# Tuning a nanobody against a Thalassomonas DUF5666 protein

Target, a DUF5666 domain-containing protein from Thalassomonas: MLCAISLSSAAMAGSYQYGKVSELITEGDRVTFQLDTANGVDIRDESCNGATLNFVIDFNSKATAQIMYQTALESKRDGINIGVNGAGNCGPGGEFEQVDTIAR

Starting nanobody (each chain numbered sequentially): QWQLVESGGGLVQAGGSLRLSCTASGFTVSSVNMGWYRQTAGNEREWVALILPSGRAGYADSVKGRFTISRDNAKNTVYLQMNSLKPEDTAVYYCTAMLYDTSTGRYEIYWGQGTPVTVSS

Modelled complex:
Amino acid sequence: MLCAISLSSAAMAGSYQYGKVSELITEGDRVTFQLDTANGVDIRDESCNGATLNFVIDFNSKATAQIMYQTALESKRDGINIGVNGAGNCGPGGEFEQVDTIAR
Amino acid sequence: QWQLVESGGGLVQAGGSLRLSCTASGFTVSSVNMGWYRQTAGNEREWVALILPSGRAGYADSVKGRFTISRDNAKNTVYLQMNSLKPEDTAVYYCTAMLYDTSTGRYEIYWGQGTPVTVSS
């Protein structure tokens, strides 16, 4: 059941990772990527306990998806660290999390 | 406009303790990712600790079990409690906040001016 307040992006406690994009795959209306967090941050939501976390940018549901993709691509290309907040809820394998926010 | 003001740095002997403070203005510390990084001369800044709006925290492996990040929402302040300090912890410590920047149209990581910590052997 939805609250009258905005539910999702501002208040959701999801995972946070800071690191360099190590894998980036474009497929259909989605981009997925992983972060190498060896010298960075890896704070997992309880539902996101898979060995590897894949962040998902869904181009049908986010007005800022193109900017998010560009930021992830810059990290992959140039090796810069980015910060990614997920929206939580990684599904049964704990491996896929929608991106809420990206910062560099 | 927002600000981050660190304090609490200084000289301490190895094995000792120190608490750093970061007081924010212009935004609420419980609403954003807050954290600490450190830097030694000639090196890149190294992540130390982060606390999320949910209250979940994470730590670099080099400080786990010794450092604790916390916040006091009434004072709009984030703390880094540093215990069992080692000479390797000597650095300038920077408070950070992840804030939306209307000029760039994206979230950015913002940094305080830094507070130096020296751990003598």

All structures and binding outcomes here are computer predictions, not measurements.

## Trial 1: M98F

M98F was predicted to weaken binding. In the binder's CDR3 loop, Met98 lay against Thr101 and Ala103 on a target strand. Phenylalanine kept the position hydrophobic but replaced a flexible chain with a rigid ring, which this sequence may have struggled to accommodate. The variant could not be placed reliably on the target, and the starting design remained the parent sequence.

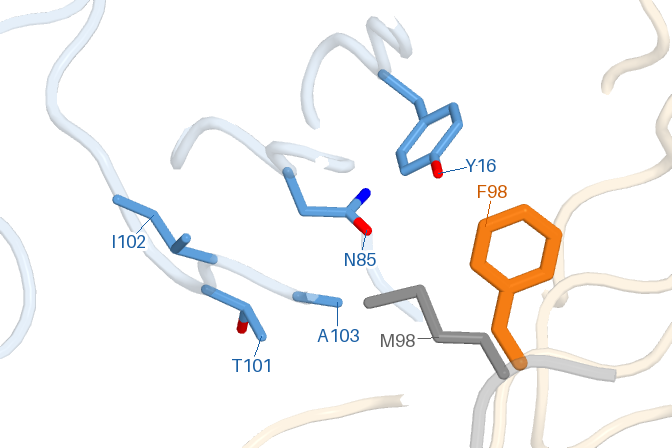
M98F with target Tyr16, Thr101 and Ala103, showing the old side chain in gray, the new in orange and target residues in blue. Dashes in these pictures mark polar contacts in a single prediction; a bond that most other predictions lack is treated as absent in the text.

## Trial 2: L52R

L52R was predicted to be damaging and was dropped. The binder's Leu52, in CDR2, rested on the target's Tyr16 and Ile43, whereas the arginine variant had no dependable binding geometry. A long, charged side chain was probably a poor substitute for leucine on this largely nonpolar patch.

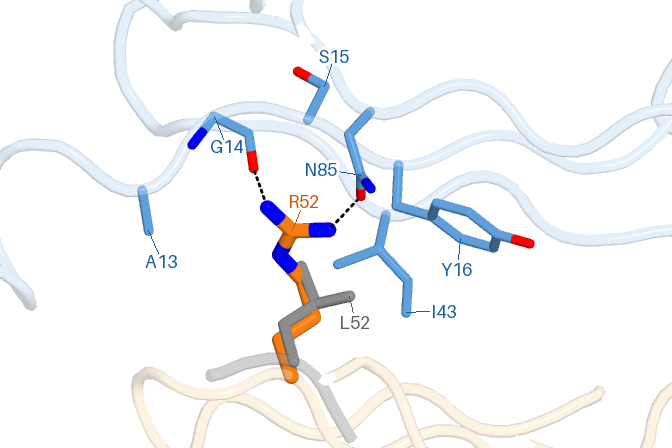
L52R beside target Tyr16, Ile43 and Asn85.

## Trial 3: M98V

Predicted binding weakened with M98V, so the parent sequence stayed as it was. Valine is shorter than methionine and branches close to the backbone, so it may have failed to reach the target's Thr101 and Ala103. The modelled complex was too uncertain to confirm this.

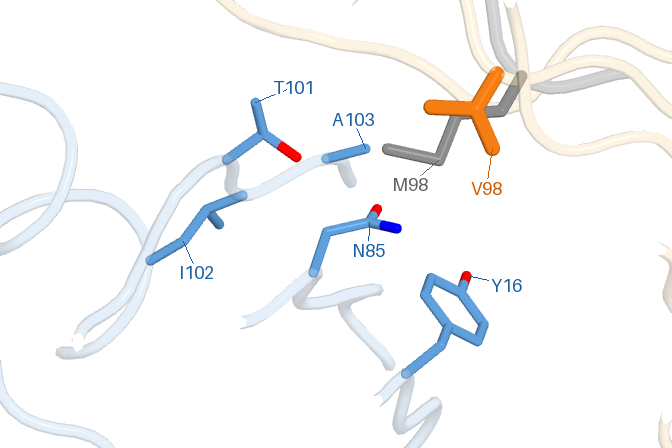
M98V near target Thr101, Ile102 and Ala103.

## Trial 4: S54D

S54D was predicted to strengthen binding and was carried forward. Serine and aspartate at this CDR2 position both only grazed the target's Ala13, so the local contacts did not explain the gain.

Elsewhere, the binder's Glu44 gained a salt bridge to target Lys20, its Arg56 a hydrogen bond to the backbone of target Gly14, and its Arg106 a contact with target Ile67. The aspartate may have acted indirectly, by altering how the loop or the whole binder sat.

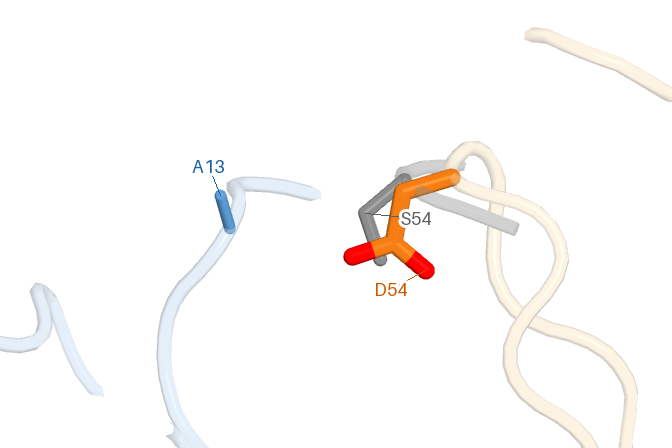
S54D next to target Ala13.

## Trial 5: A57T

A57T left predicted binding about the same and was not kept. Like alanine, threonine at this CDR2 position only brushed the target's Ile43, so its extra methyl and hydroxyl groups apparently had little to do. A contact gained between binder Arg106 and target Arg104 brought no evident benefit.

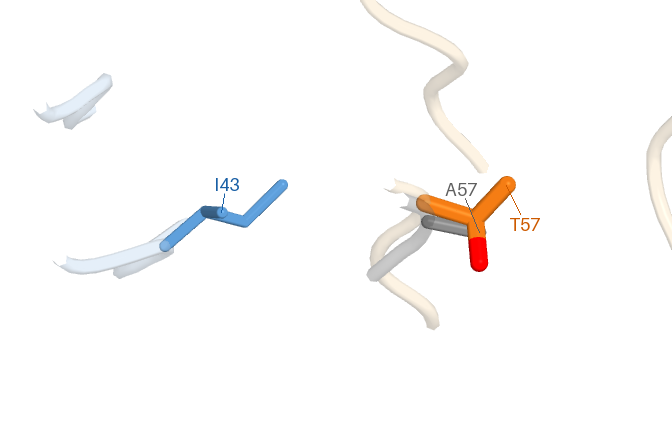
A57T alongside target Ile43.

## Trial 6: T102S

T102S was predicted to be tolerated, with no advantage over the parent sequence. Neither residue at this CDR3 position held a lasting contact with the target. The salt bridge from binder Glu44 to target Lys20 disappeared without apparent cost, suggesting that it contributed little. Threonine stayed.

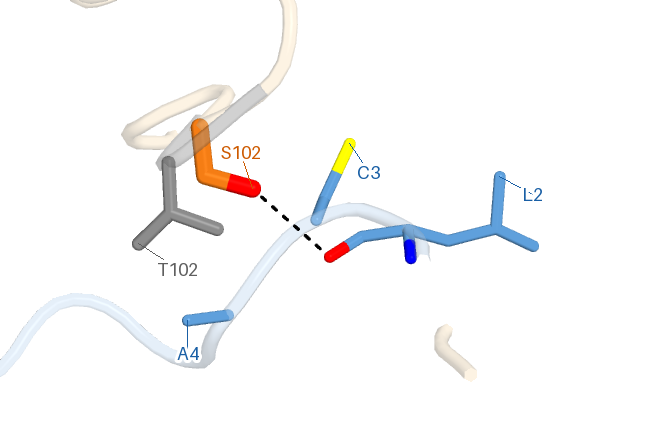
T102S with target Leu2, Cys3 and Ala4.

## Trial 7: R56Y

R56Y was predicted to weaken binding sharply and was rejected. The binder's Arg56, in CDR2, had hydrogen-bonded to the backbone of target Gly14 and Arg44 while leaning on Ile43. No reliable complex emerged with tyrosine. Arginine carries several hydrogen-bond donors on a flexible stalk, an arrangement that a stiff ring with one hydroxyl probably could not reproduce.

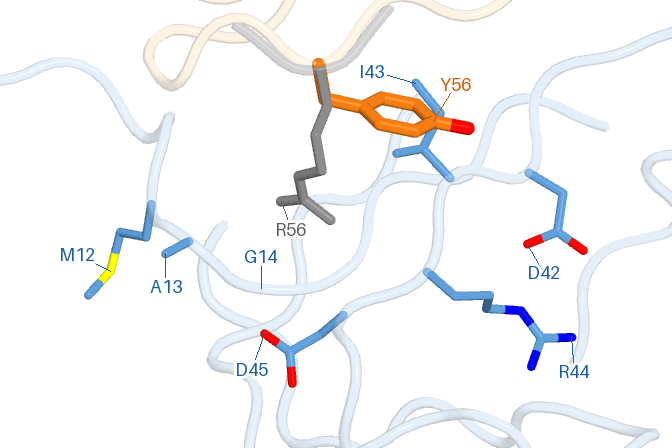
R56Y laid onto the parent's pose, with target Gly14, Ile43 and Arg44.

## Trial 8: G58D

A large loss of predicted binding followed G58D, and glycine was retained. The binder's Gly58, in CDR2, had made only glancing contact with target Ile43, and the variant's placement was uncertain. Aspartate may have crowded a charge against that nonpolar side chain, or the backbone may have needed glycine's flexibility. Sparse contact does not guarantee that a position is free to vary.

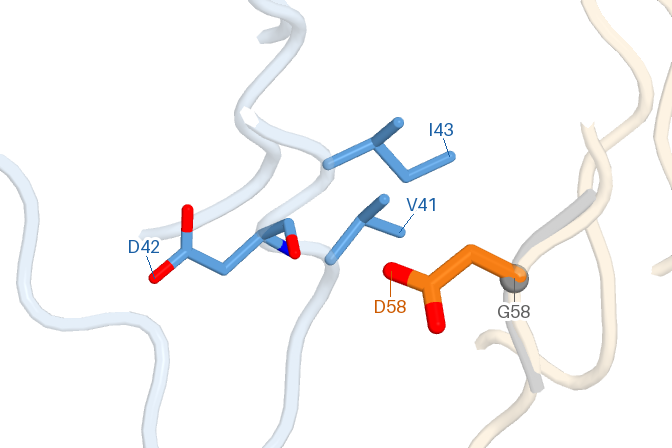
G58D overlaid on the parent's pose, near target Val41, Asp42 and Ile43.

## Trial 9: L50I

L50I was predicted to be neutral and was not adopted. In CDR2, the binder's Leu50 touched target Tyr16 and Ile43, while isoleucine kept Tyr16 and exchanged Ile43 for Val41. Moving the side chain's branch seemed to trade one hydrophobic contact for another of similar worth.

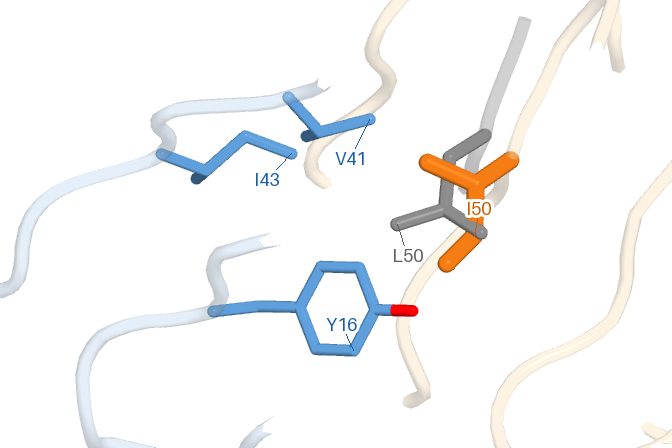
L50I among target Tyr16, Val41 and Ile43.

## Trial 10: R106Q

Predicted binding was essentially unchanged by R106Q. The binder's Arg106, in CDR3, lay on target Ile67 and formed a salt bridge with Glu74, but also sat near the target's positively charged Arg104. Glutamine kept the Ile67 contact and hydrogen-bonded to target Thr71. That bond and the relief of repulsion may have offset the lost salt bridge. The parent sequence kept arginine.

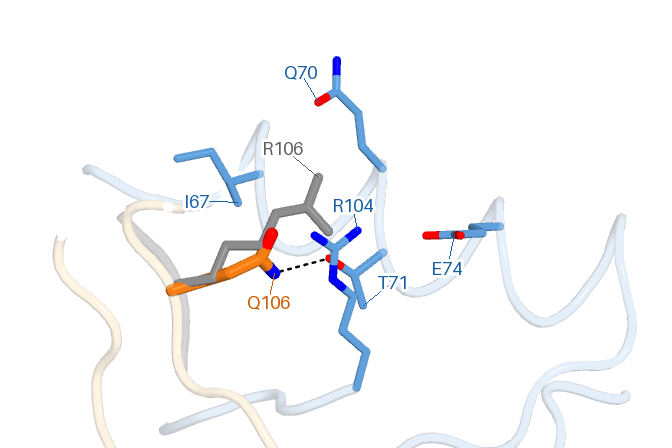
R106Q with target Ile67, Thr71, Glu74 and Arg104.

## Trial 11: N33T

N33T was predicted to be severely damaging and was discarded. The binder's Asn33, in CDR1, had rested against target Tyr16 and hydrogen-bonded to Asn85. The threonine variant found no convincing position on the target. Although threonine is also polar, its hydroxyl probably lacked the reach and geometry of the asparagine amide.

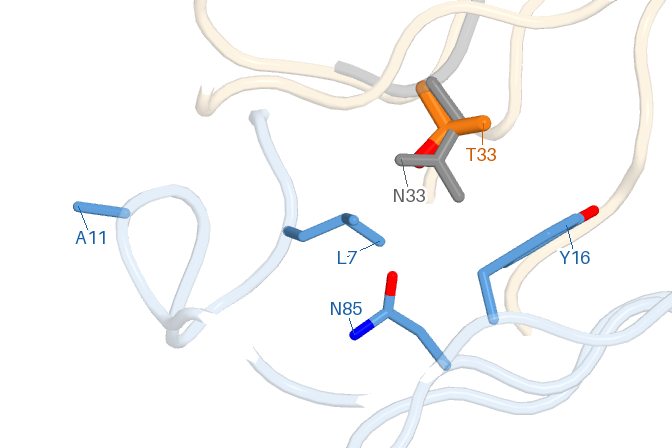
N33T near target Tyr16 and Asn85.

## Trial 12: L50V

L50V was predicted to be advantageous, making L50V/S54D the parent sequence. Valine kept leucine's contact with target Tyr16 and met Val41 in place of Ile43. The binder's framework Tyr37 gained a hydrogen bond to target Tyr18, while its Glu44 lost the salt bridge to target Lys20.

Isoleucine had made the same exchange of partners without benefit, so reaching Val41 could not alone explain the gain. Perhaps the smaller valine let the surrounding surfaces settle together more comfortably.

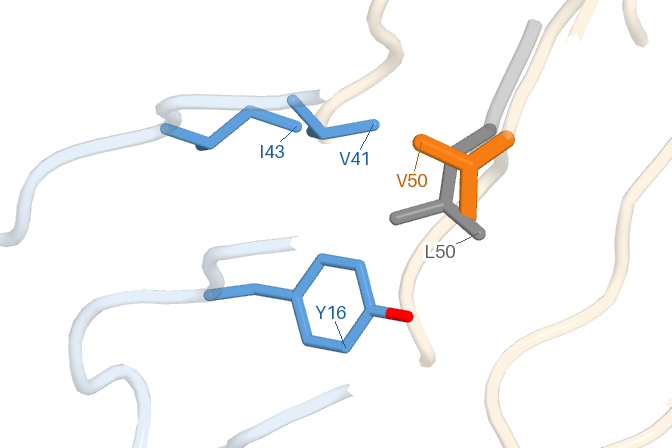
L50V facing target Tyr16, Val41 and Ile43.

## Trial 13: M98F

On this parent sequence, M98F was predicted to strengthen binding greatly, and it was carried forward. The binder's Met98 had touched target Thr101, Ile102 and Ala103. Phenylalanine kept these partners and added Tyr16 and Gly83, its broad ring apparently covering more of the target's strands. The hydrogen bond from binder Tyr37 to target Tyr18 was lost.

The same change had been damaging in trial 1, and the two backgrounds differed only by L50V/S54D. Since binder residues 50 and 98 could both reach target Tyr16, valine may have made room for the ring, but no variant separated its role from that of Asp54.

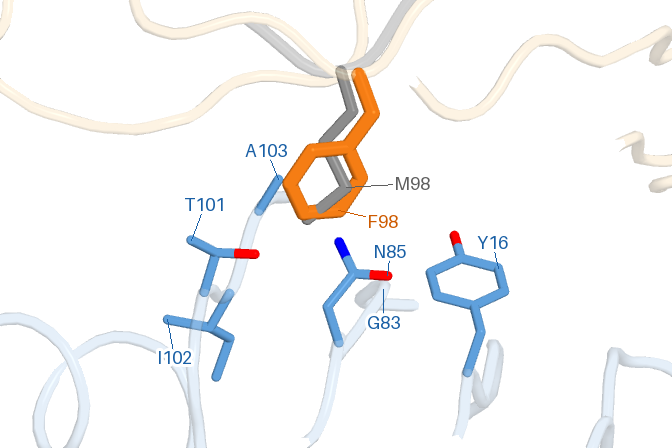
M98F with target Tyr16, Gly83, Thr101, Ile102 and Ala103.

## Trial 14: T102S

T102S again made no appreciable difference to predicted binding and was left out. Neither threonine nor serine engaged the target consistently. The binder's Arg56 lost a hydrogen bond to the backbone of target Ala13, which suggested that this particular bond was dispensable.

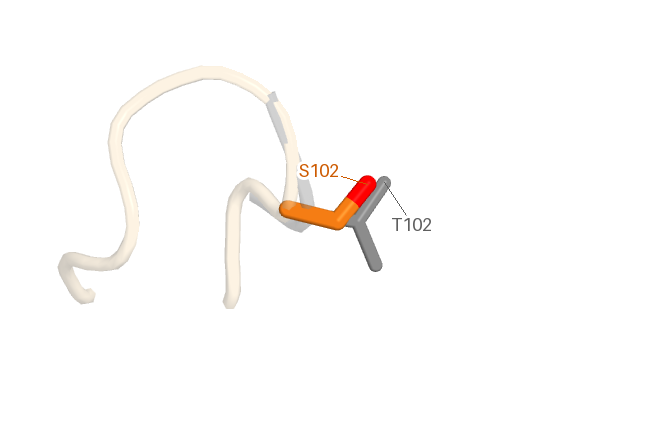
T102S, with no target residue near enough to be drawn.

## Trial 15: N33S

N33S was predicted to weaken binding drastically, so asparagine stayed. The binder's Asn33 had been hydrogen-bonded to target Asn85, and serine gave no trustworthy model of the complex. Both short hydroxyl side chains had now fared badly here, which pointed to a need for the amide's length and bonding pattern beyond simple polarity.

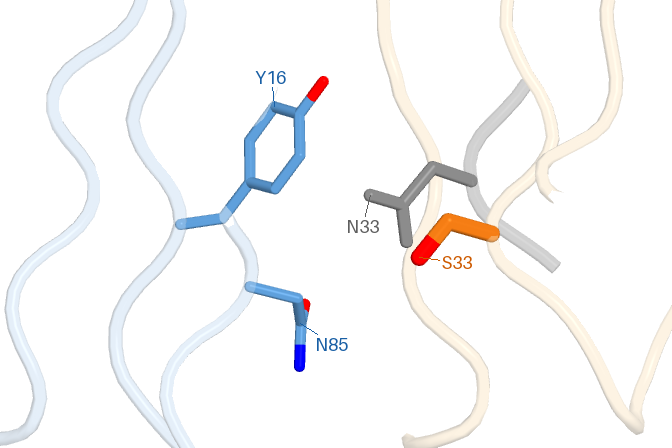
N33S beside target Tyr16 and Asn85.

## Trial 16: R56K

R56K was predicted to be highly damaging and was not retained. The binder's Arg56 lay against target Met12 and Ile43 and hydrogen-bonded to the backbone of Ala13, Gly14 and Arg44. Lysine preserved only the Ile43 contact. Because both residues are positive, the loss most likely reflected the ability of arginine's flat guanidinium group to bridge separate stretches of backbone.

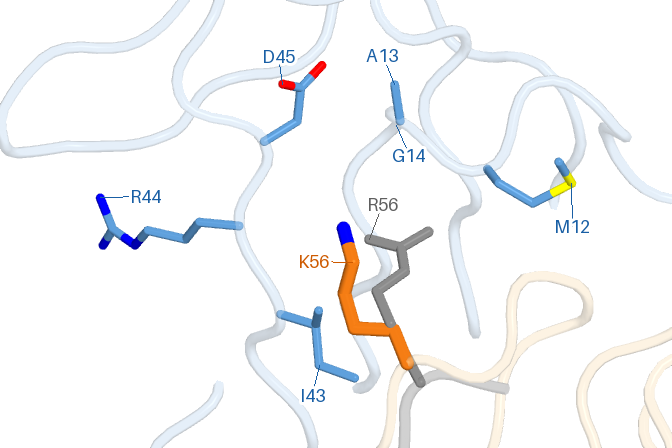
R56K with target Met12, Ala13, Gly14, Ile43 and Arg44.

## Trial 17: L52H

Predicted binding fell steeply with L52H, and the parent sequence stood. The binder's Leu52 still sat on target Tyr16 and Ile43, whereas the histidine variant could not be positioned with confidence. Together with the arginine result, this suggested that the patch suited an aliphatic side chain better than a polar one.

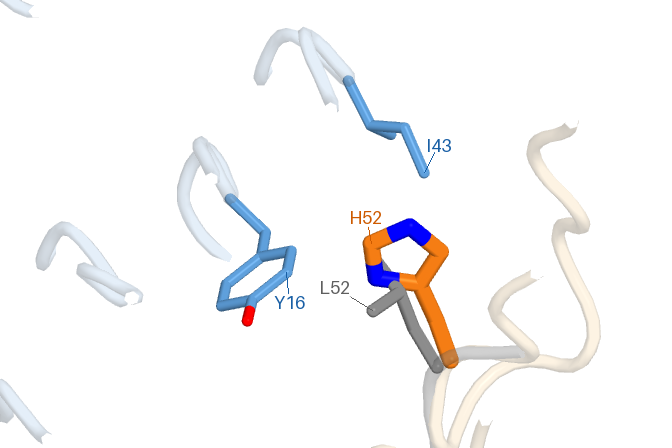
L52H superimposed on the parent's pose, with target Tyr16 and Ile43.

## The final design

The best design carried L50V/S54D/M98F and was predicted to bind far more strongly than the starting nanobody, with a confidently modelled interface.

Final sequence: QWQLVESGGGLVQAGGSLRLSCTASGFTVSSVNMGWYRQTAGNEREWVAVILPDGRAGYADSVKGRFTISRDNAKNTVYLQMNSLKPEDTAVYYCTAFLYDTSTGRYEIYWGQGTPVTVSS

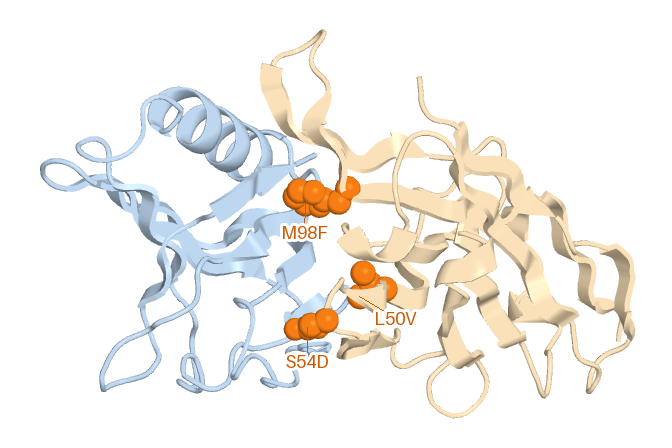
The final complex, with the target in pale blue, the binder in pale orange and the L50V/S54D/M98F side chains as orange spheres.

## What this target wants from a binder

The predictions favored well-fitted hydrophobic side chains on the target's strands. The binder's small Val50 met target Val41, its Leu52 covered Tyr16 and Ile43, and its aromatic Phe98 spanned Tyr16, Gly83 and Thr101 to Ala103. Phenylalanine helped only with L50V/S54D already present, and Asp54 was itself favored despite minimal contact.

Around this core, the binder's framework Tyr37 and Trp47 lay on target Tyr18, with Trp47 also reaching Gly40 and Val41. In CDR3, Tyr107 met target Thr101 and Ala103, while Ile109 touched target Tyr18 and shared a backbone hydrogen bond with Arg104. These binder positions were never varied, so their preferences remained untested.

The favored polar contacts were specific: asparagine at binder position 33 for target Asn85, and arginine at 56 for the backbone of the target's loops. There was more latitude at binder position 106, where arginine and glutamine served about equally, and at 57 and 102, which accepted modest changes.

The predictions argued against arginine or histidine at binder position 52, aspartate in place of Gly58, serine or threonine at 33, and tyrosine or even lysine at 56. Valine at 98 was also disfavored, although it was tried only in the starting sequence.